User: The target is a bacterial restriction endonuclease.

Target sequence: MEHKFQAYLHENYSYVEGSSAKGIDFPELLVDMKVTSIRQPQSSCPFKSARQKIFGLGYSLLVFVYDKTDDEKSHTGQLNIVHTIFVNSERTADFQTTSGIVKIIENEGNKDDLLAFFSERMLPVDEIEANRIADELLKEIPEIGYLTISNALQWRLQYRRVIEKADEVSGIIRVR

Starting minibinder sequence: SEFEELSPEQQQNAEMLYYLLFGGGKDSKEAKEFYEIFKNMSDEEKRAILQAVFEIYEEKAAQ

This is the structural model for those sequences.
Amino acid sequence: MEHKFQAYLHENYSYVEGSSAKGIDFPELLVDMKVTSIRQPQSSCPFKSARQKIFGLGYSLLVFVYDKTDDEKSHTGQLNIVHTIFVNSERTADFQTTSGIVKIIENEGNKDDLLAFFSERMLPVDEIEANRIADELLKEIPEIGYLTISNALQWRLQYRRVIEKADEVSGIIRVR
Amino acid sequence: SEFEELSPEQQQNAEMLYYLLFGGGKDSKEAKEFYEIFKNMSDEEKRAILQAVFEIYEEKAAQ
């Protein structure tokens, strides 16, 4: 299958065939490319993990944000890339989760405070894993992440905050 | 051009990143070694390399 990445990076690419797209989905390189609309800049979350909300996705993101314009007379749509943002892996954690953890630790909270916070946030952990994570956090405070990783019915990665904070926060880089 | 303003080492890094993103270069050993280099770059160097990658991409797409 020829590679539609070239088309969507330059042109008015028809937004599309998720299953046939080939990106760098390569864990050792750890950069994943995402294409999303400015109107609701989000994508599906690849897995549901408390570690993901706390420590990040485990890879960096290159996020292309488009604005679609339609021409009713020609029956065509155009995708105009209006932001291109690189997000370092440490910034891919959930903002509210990491902010809460940092606040607890900076206020000299203990392991029980962290465990209570995990429960309050309904993080998907069992008791054994929760204790391991809490021990890790007491040894090394996490970076504050700038995604929103929602856990409603379907987990989504939401990019509005990284669009807003590009070039204002270390590890969130406006490329274009 | 943004590519031409890079040091020779940065040009090499931009070509490698282009290859890994768009050229199918997926040897896990080379990718892992490059990730460590790229991960430790400053935000300014990452920006410069990424901008050069898209310059390379646009140039090749025009052919």

Advisor: Every structure here is predicted, and each effect on binding is a judgment computed from the modelled interface rather than a measurement.

User: The first round gives the binder p.Leu21Ile, p.Lys32Trp and p.Tyr35Gln. What happens?

Advisor: The calculation disfavors this variant, so the starting design remains the parent sequence. In the binder's first helix, Ile21 keeps target Val31 and adds Met33. In the second, Trp32 reaches target Glu28, but Gln35 only grazes the surface where Tyr35 lay against target Leu29 and Leu30. Losing that ring may outweigh the gains.

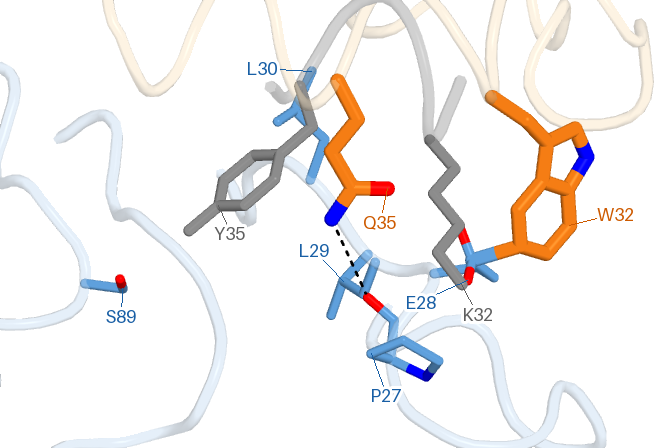
Binder p.Tyr35Gln and p.Lys32Trp near target Glu28, Leu29 and Leu30, with old side chains gray, new ones orange and target residues blue. Throughout, dashed lines are the polar contacts of just the one model drawn; the text goes by what most predictions agree on, which may be fewer bonds.

User: What about p.Leu21His with p.Asp43Leu?

Advisor: The modelled interaction gets much weaker, with no reliable placement of the binder. Histidine brings polarity to a hydrophobic contact with target Val31. In the binder's third helix, leucine lacks the carboxylate of Asp43, which hydrogen-bonds to the backbone of target Gly171. Either could be responsible.

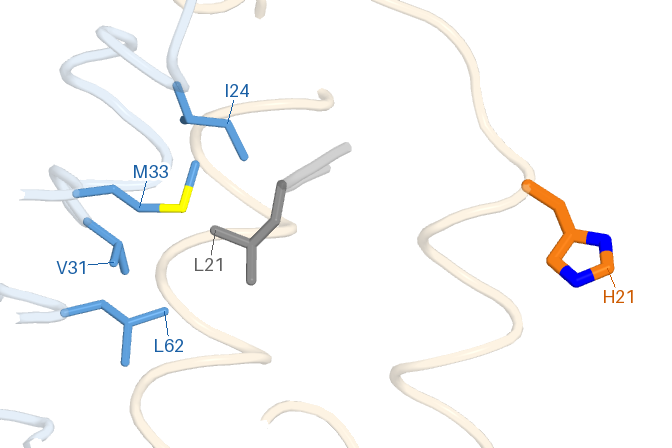
Binder p.Leu21His, overlaid on the parent pose, near target Val31 and Met33.

User: And p.Leu20Gly, p.Asp43Asn and p.Phe54Ala?

Advisor: This variant is far less likely to bind, by the model, and its position is uncertain. Alanine removes the third-helix ring that rests on target Phe64, Thr84 and Val175, while asparagine removes the charge near target Gly171. Binder Leu20 only brushes the target, but glycine could destabilize its helix.

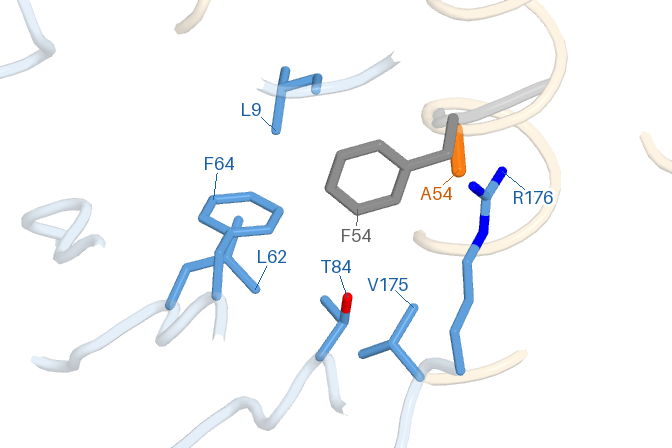
Binder p.Phe54Ala, overlaid on the parent pose, near target Phe64, Thr84 and Val175.

User: How do p.Leu21Arg and p.Ala31Leu fare?

Advisor: They are strongly disfavored by the calculation, which finds no convincing pose. Binder Ala31 has no lasting target contact, though leucine might crowd the binder's own fold. Arg21 would bring a charge against target Val31, probably a poor match.

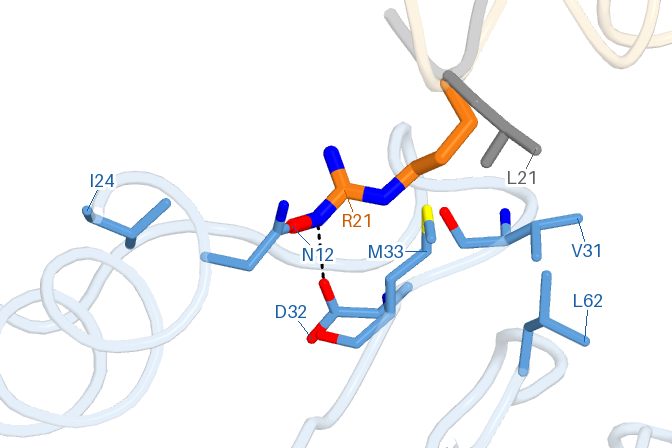
Binder p.Leu21Arg near target Val31, Asp32 and Met33.

User: What do p.Lys26Arg and p.Lys32Trp do?

Advisor: The modelled interaction is essentially unchanged, and the parent sequence stays. The binder shifts, and Arg26, in the loop after its first helix, only skims target Phe26, which the lysine lay against. Trp32 hardly reaches target Leu30, so its bulk seems to add little.

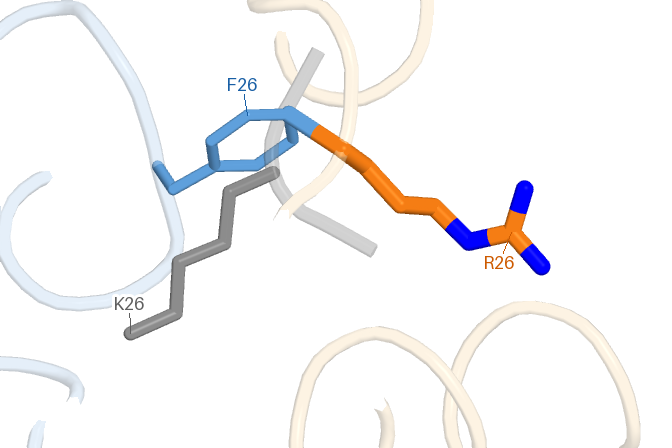
Binder p.Lys26Arg near target Phe26, with the old binder overlaid on the new pose.

User: Next come p.Tyr35Phe and p.Glu44Asp.

Advisor: This design is more likely to bind, by the model, and becomes the parent sequence. The binder repositions, with Phe35 keeping target Leu30 and trading Leu29 for Val31, Ser60 and Phe86. Binder Lys32 also gains a salt bridge to target Glu28. Dropping the hydroxyl plausibly suits this largely hydrophobic patch. Binder position 44 has no persistent contact either way, but its contribution cannot be separated.

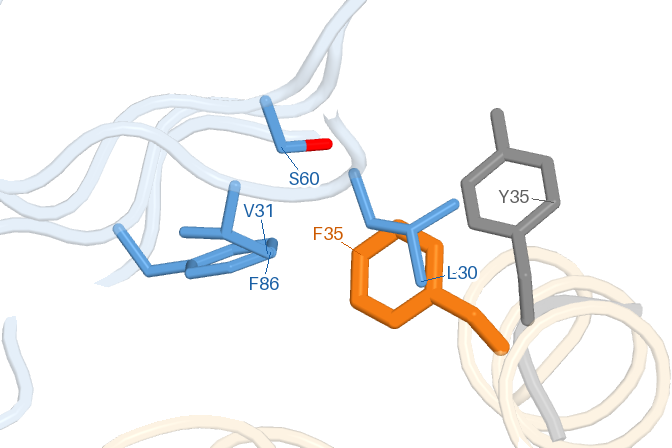
Binder p.Tyr35Phe near target Leu30, Val31, Ser60 and Phe86, with the old binder overlaid on the new pose.

User: What follows from p.Lys26Gln and p.Leu50Ile?

Advisor: The modelled interaction gets stronger, and both replacements enter the parent sequence. Binder Lys26 has no stable contact by now, whereas Gln26 hydrogen-bonds to the backbone of target Leu30 and Val31, perhaps anchoring the loop. Third-helix Ile50 keeps leucine's partners, target Phe86 and Val175. As the pose adjusts, binder Phe22 gains target Phe5 and Tyr8, and binder Phe54 gains Phe5 but leaves Leu62.

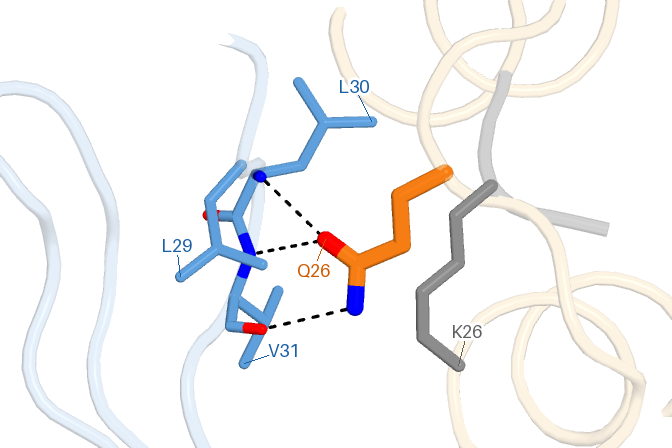
Binder p.Lys26Gln near target Leu29, Leu30 and Val31, with the old binder overlaid on the new pose.

User: How about p.Leu20Lys, p.Gln51Asp and p.Phe54His?

Advisor: The calculation strongly disfavors them and cannot place the binder reliably. Histidine is smaller and more polar than the ring nestled among target Phe5, Phe64, Thr84 and Val175. Aspartate may not reproduce binder Gln51's hydrogen bond to the Val175 backbone, and Lys20 adds charge near target Leu30 and Val31.

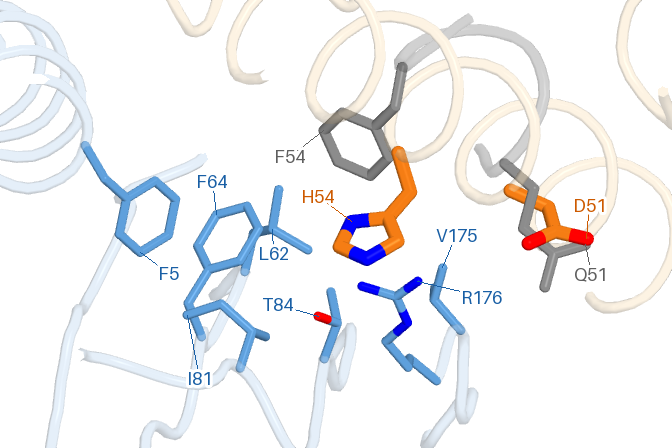
Binder p.Phe54His and p.Gln51Asp near target Phe5, Phe64 and Val175.

User: Suppose the replacements are p.Leu20Met, p.Leu21Gln and p.Lys32Met.

Advisor: Binding becomes much less likely, by the model, and no dependable pose emerges. Met20 is a mild change at the interface's edge, but Met32 cannot form the salt bridge to target Glu28. Gln21 puts an amide where leucine meets target Val31 and Met33, again suggesting a need for hydrophobicity there.

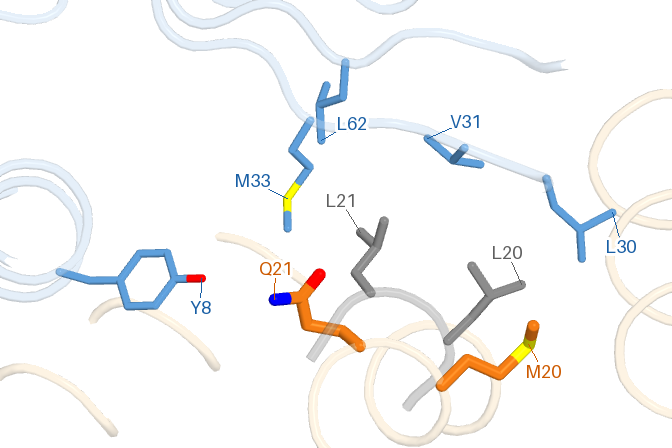
Binder p.Leu21Gln and p.Leu20Met, overlaid on the parent pose, near target Leu30, Val31 and Met33.

User: What of p.Lys39Phe, p.Asp43Ser and p.Glu55Asp?

Advisor: The modelled interaction weakens greatly, leaving the arrangement unresolved. Binder Lys39 only brushes target Ser89 and Glu90, and binder Glu55 only brushes target Met1. Suspicion falls on Ser43, perhaps too short for the target Gly171 backbone, although the bulky Phe39 could also interfere.

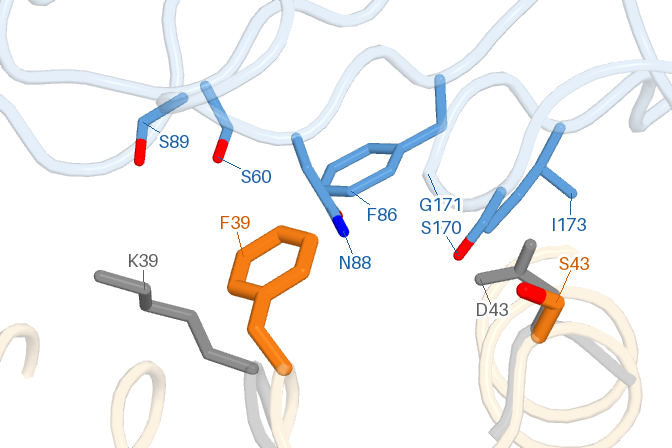
Binder p.Lys39Phe and p.Asp43Ser, overlaid on the parent pose, near target Ser89, Gly171 and Ile173.

User: And p.Asp43Glu with p.Phe54Tyr?

Advisor: The pair is heavily disfavored by the calculation, with no trustworthy pose. Glu43 keeps the charge but lengthens the side chain facing target Gly171 and Ile173. Tyr54 adds a hydroxyl among mostly nonpolar target residues. Either site may demand a precise fit.

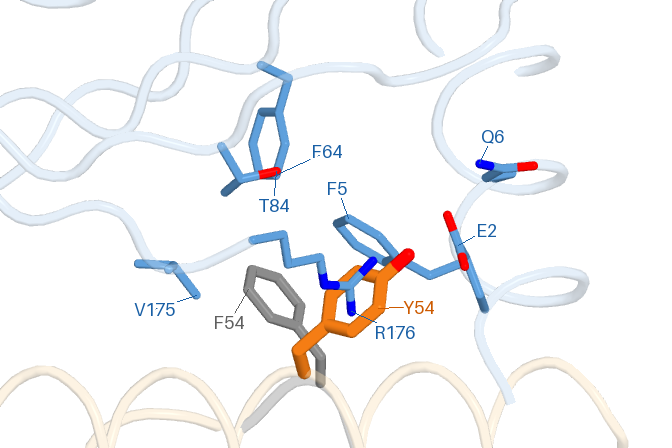
Binder p.Phe54Tyr, overlaid on the parent pose, near target Phe5, Phe64 and Thr84.

User: What happens with p.Phe22Thr and p.Glu58Asp?

Advisor: The variant is less likely to bind, by the model. Thr22 keeps target Phe5 but loses Tyr8 and Met33. Near the binder's C-terminus, Glu58 hydrogen-bonds to the backbone of target Lys4 and Phe5, whereas Asp58 holds no lasting contact, presumably for lack of reach. Binder Lys32's salt bridge also disappears.

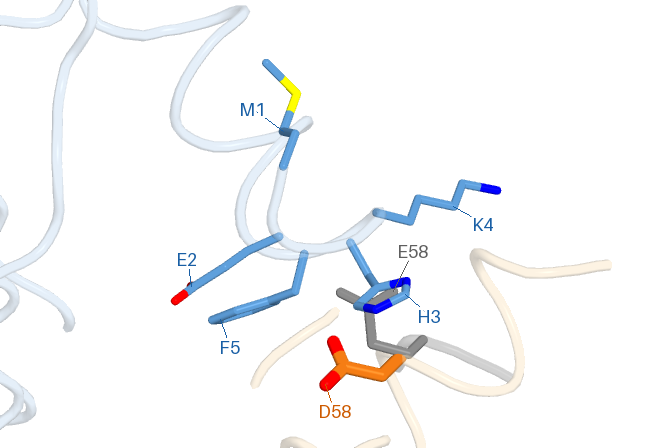
Binder p.Glu58Asp near target Met1, Lys4 and Phe5.

User: This round tries p.Lys39Arg, p.Lys46Glu and p.Arg47Met.

Advisor: The modelled interaction gets far weaker, and the binder has no settled placement. In its third helix, Lys46 hydrogen-bonds to target Asn88, while Arg47 pairs with target Asp167 and bonds to the Arg174 backbone. Reversing one charge and removing the other probably dismantles this network. Arg39 is a conservative, peripheral change.

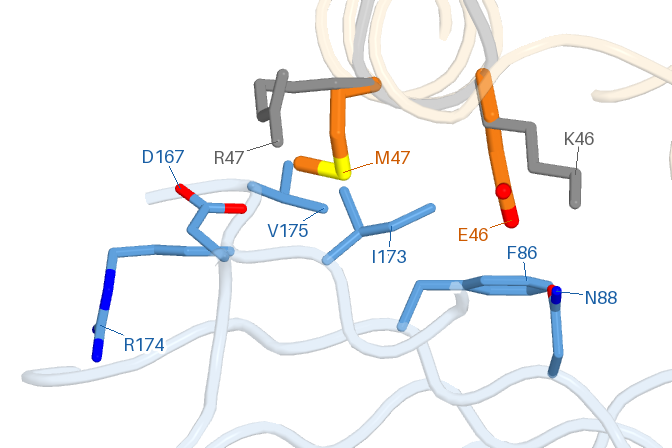
Binder p.Arg47Met and p.Lys46Glu, overlaid on the parent pose, near target Asn88, Asp167 and Arg174.

User: What about p.Tyr19Glu, p.Ile37Lys and p.Lys39Ser?

Advisor: The calculation favors this design, making it the parent sequence. Binder positions 19 and 37 have no sustained target contact before or after, and Ser39 loses lysine's faint one. Elsewhere, binder Gln26, Phe54 and Glu58 gain packing against target Val31, Met1 and Glu2, respectively. The replaced residues' own contacts do not explain the result.

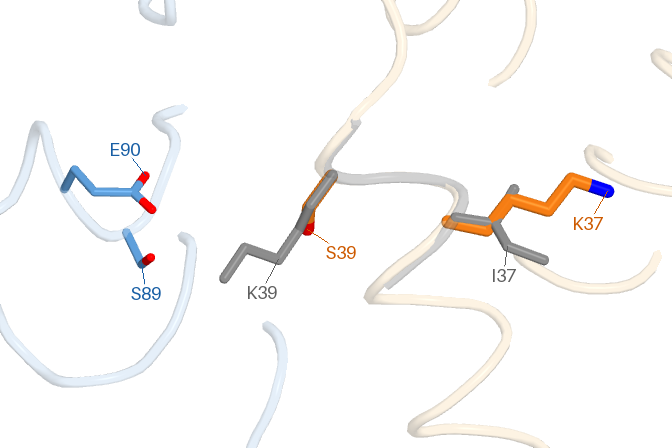
Binder p.Lys39Ser and p.Ile37Lys, with target Ser89 and Glu90.

User: How do p.Phe22Trp and p.Lys32His compare?

Advisor: They make binding far less likely, by the model. Trp22 retains target Tyr8 and Met33 but loses Phe5, suggesting that the larger ring fits differently. His32 scarcely meets target Leu30, which lysine lay against. Binder Phe54 and Glu58 gain target Arg176 but lose Met1 and Glu2, respectively.

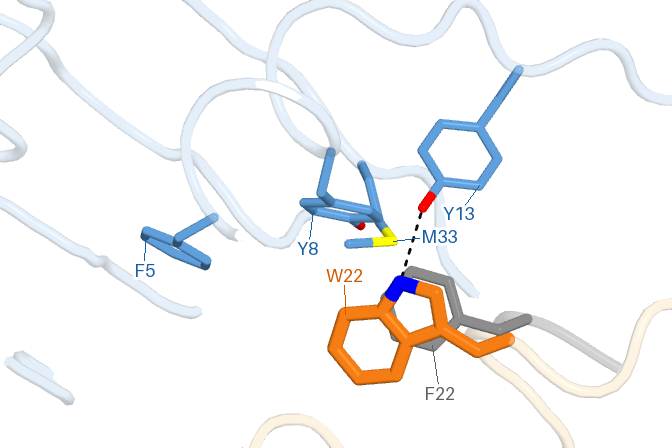
Binder p.Phe22Trp near target Phe5, Tyr8 and Met33.

User: And p.Arg47Ile with p.Glu58Arg?

Advisor: The modelled interaction is much weaker, with no credible pose. Isoleucine cannot form arginine's salt bridge to target Asp167. Arg58 reverses the charge facing the backbone of target Lys4 and Phe5, near the start of a helix, where acidic side chains generally fit well. Both plausibly hurt.

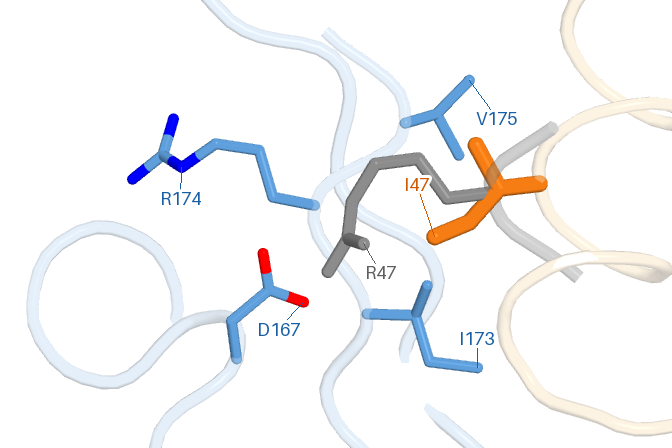
Binder p.Arg47Ile near target Asp167, Ile173 and Arg174.

User: What do p.Phe22Val and p.Phe54Tyr give?

Advisor: This combination is strongly disfavored by the calculation. Val22 gives up the packing against target Phe5, Tyr8 and Met33, leaving a backbone hydrogen bond to Tyr8. Tyr54 stays in its pocket and hydrogen-bonds to target Thr84, but loses Met1. The missing ring at binder position 22 is a likely cost, though tyrosine may contribute.

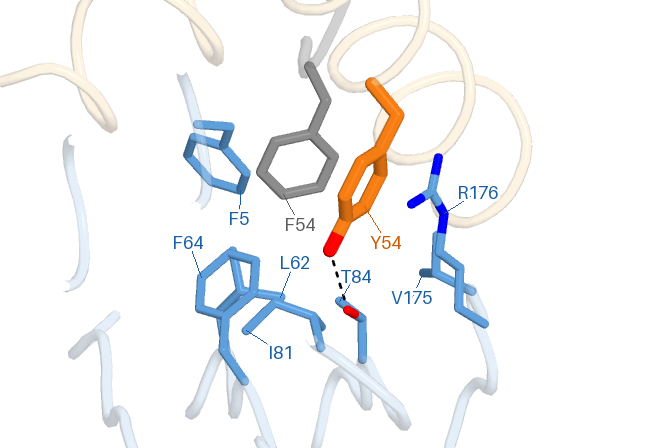
Binder p.Phe54Tyr near target Phe5, Phe64, Thr84 and Val175.

User: What about p.Gln26Phe, p.Asp43Gly and p.Phe54Leu?

Advisor: The variant is much less likely to bind, by the model, and its orientation is undetermined. The new side chain at binder position 26 cannot hydrogen-bond to target Leu30 and Val31, Gly43 offers no side chain to target Gly171, and Leu54 probably underfills the pocket by target Phe5 and Phe64.

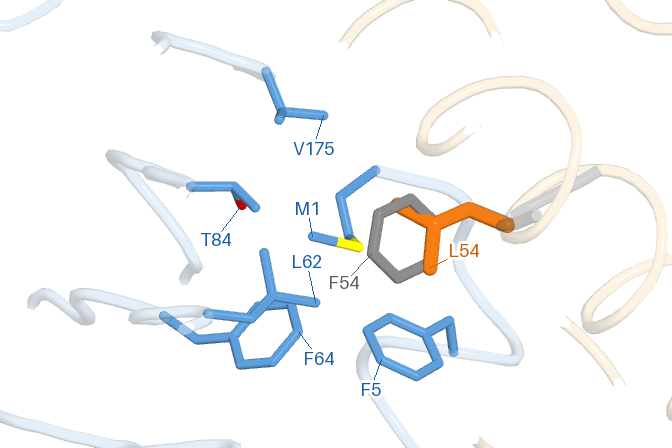
Binder p.Phe54Leu, overlaid on the parent pose, near target Phe5, Phe64 and Val175.

User: Which design is best overall?

Advisor: It is the one carrying p.Tyr19Glu, p.Lys26Gln, p.Tyr35Phe, p.Ile37Lys, p.Lys39Ser, p.Glu44Asp and p.Leu50Ile. By the model, it is far more likely to bind than the starting design, and its interface is confidently predicted.

Final sequence: SEFEELSPEQQQNAEMLYELLFGGGQDSKEAKEFFEKFSNMSDDEKRAIIQAVFEIYEEKAAQ

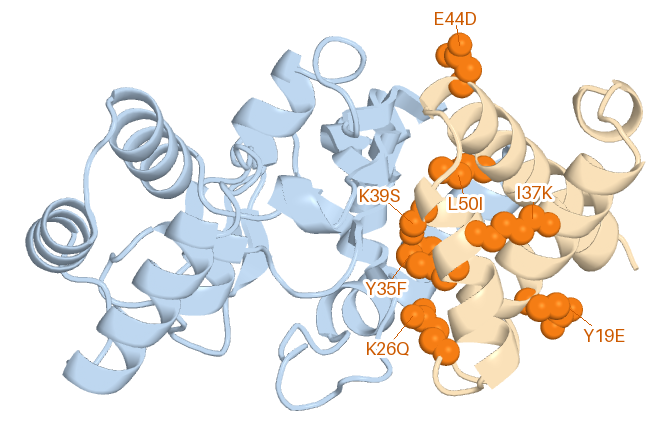
The whole final complex, with the target pale blue, the binder pale orange and side chains that differ from the start as orange spheres.

User: What does this target want from a binder?

Advisor: Every round combines replacements, so individual preferences are inferences. The predictions favor a hydrophobic face, with binder Leu21 on target Val31 and Met33, Phe22 on target Phe5, Tyr8 and Met33, and Phe54 on target Phe5, Phe64 and Val175. Binder Phe35, Phe38 and Ile50 gather around target Phe86.

Around that face, they favor polar side chains of the appropriate length and charge, often bonding to target backbone. Binder Gln26 meets target Leu30 and Val31, Asp43 meets Gly171, Gln51 meets Val175, and Glu58 meets Lys4 and Phe5. Binder Lys46 engages target Asn88, and Arg47 pairs with target Asp167.

The predictions argue against polar or charged residues at binder position 21, resizing Phe22 or Phe54, replacing Asp43 even with glutamate or asparagine, removing the positive charges at 46 and 47, and shortening Glu58 or reversing its charge.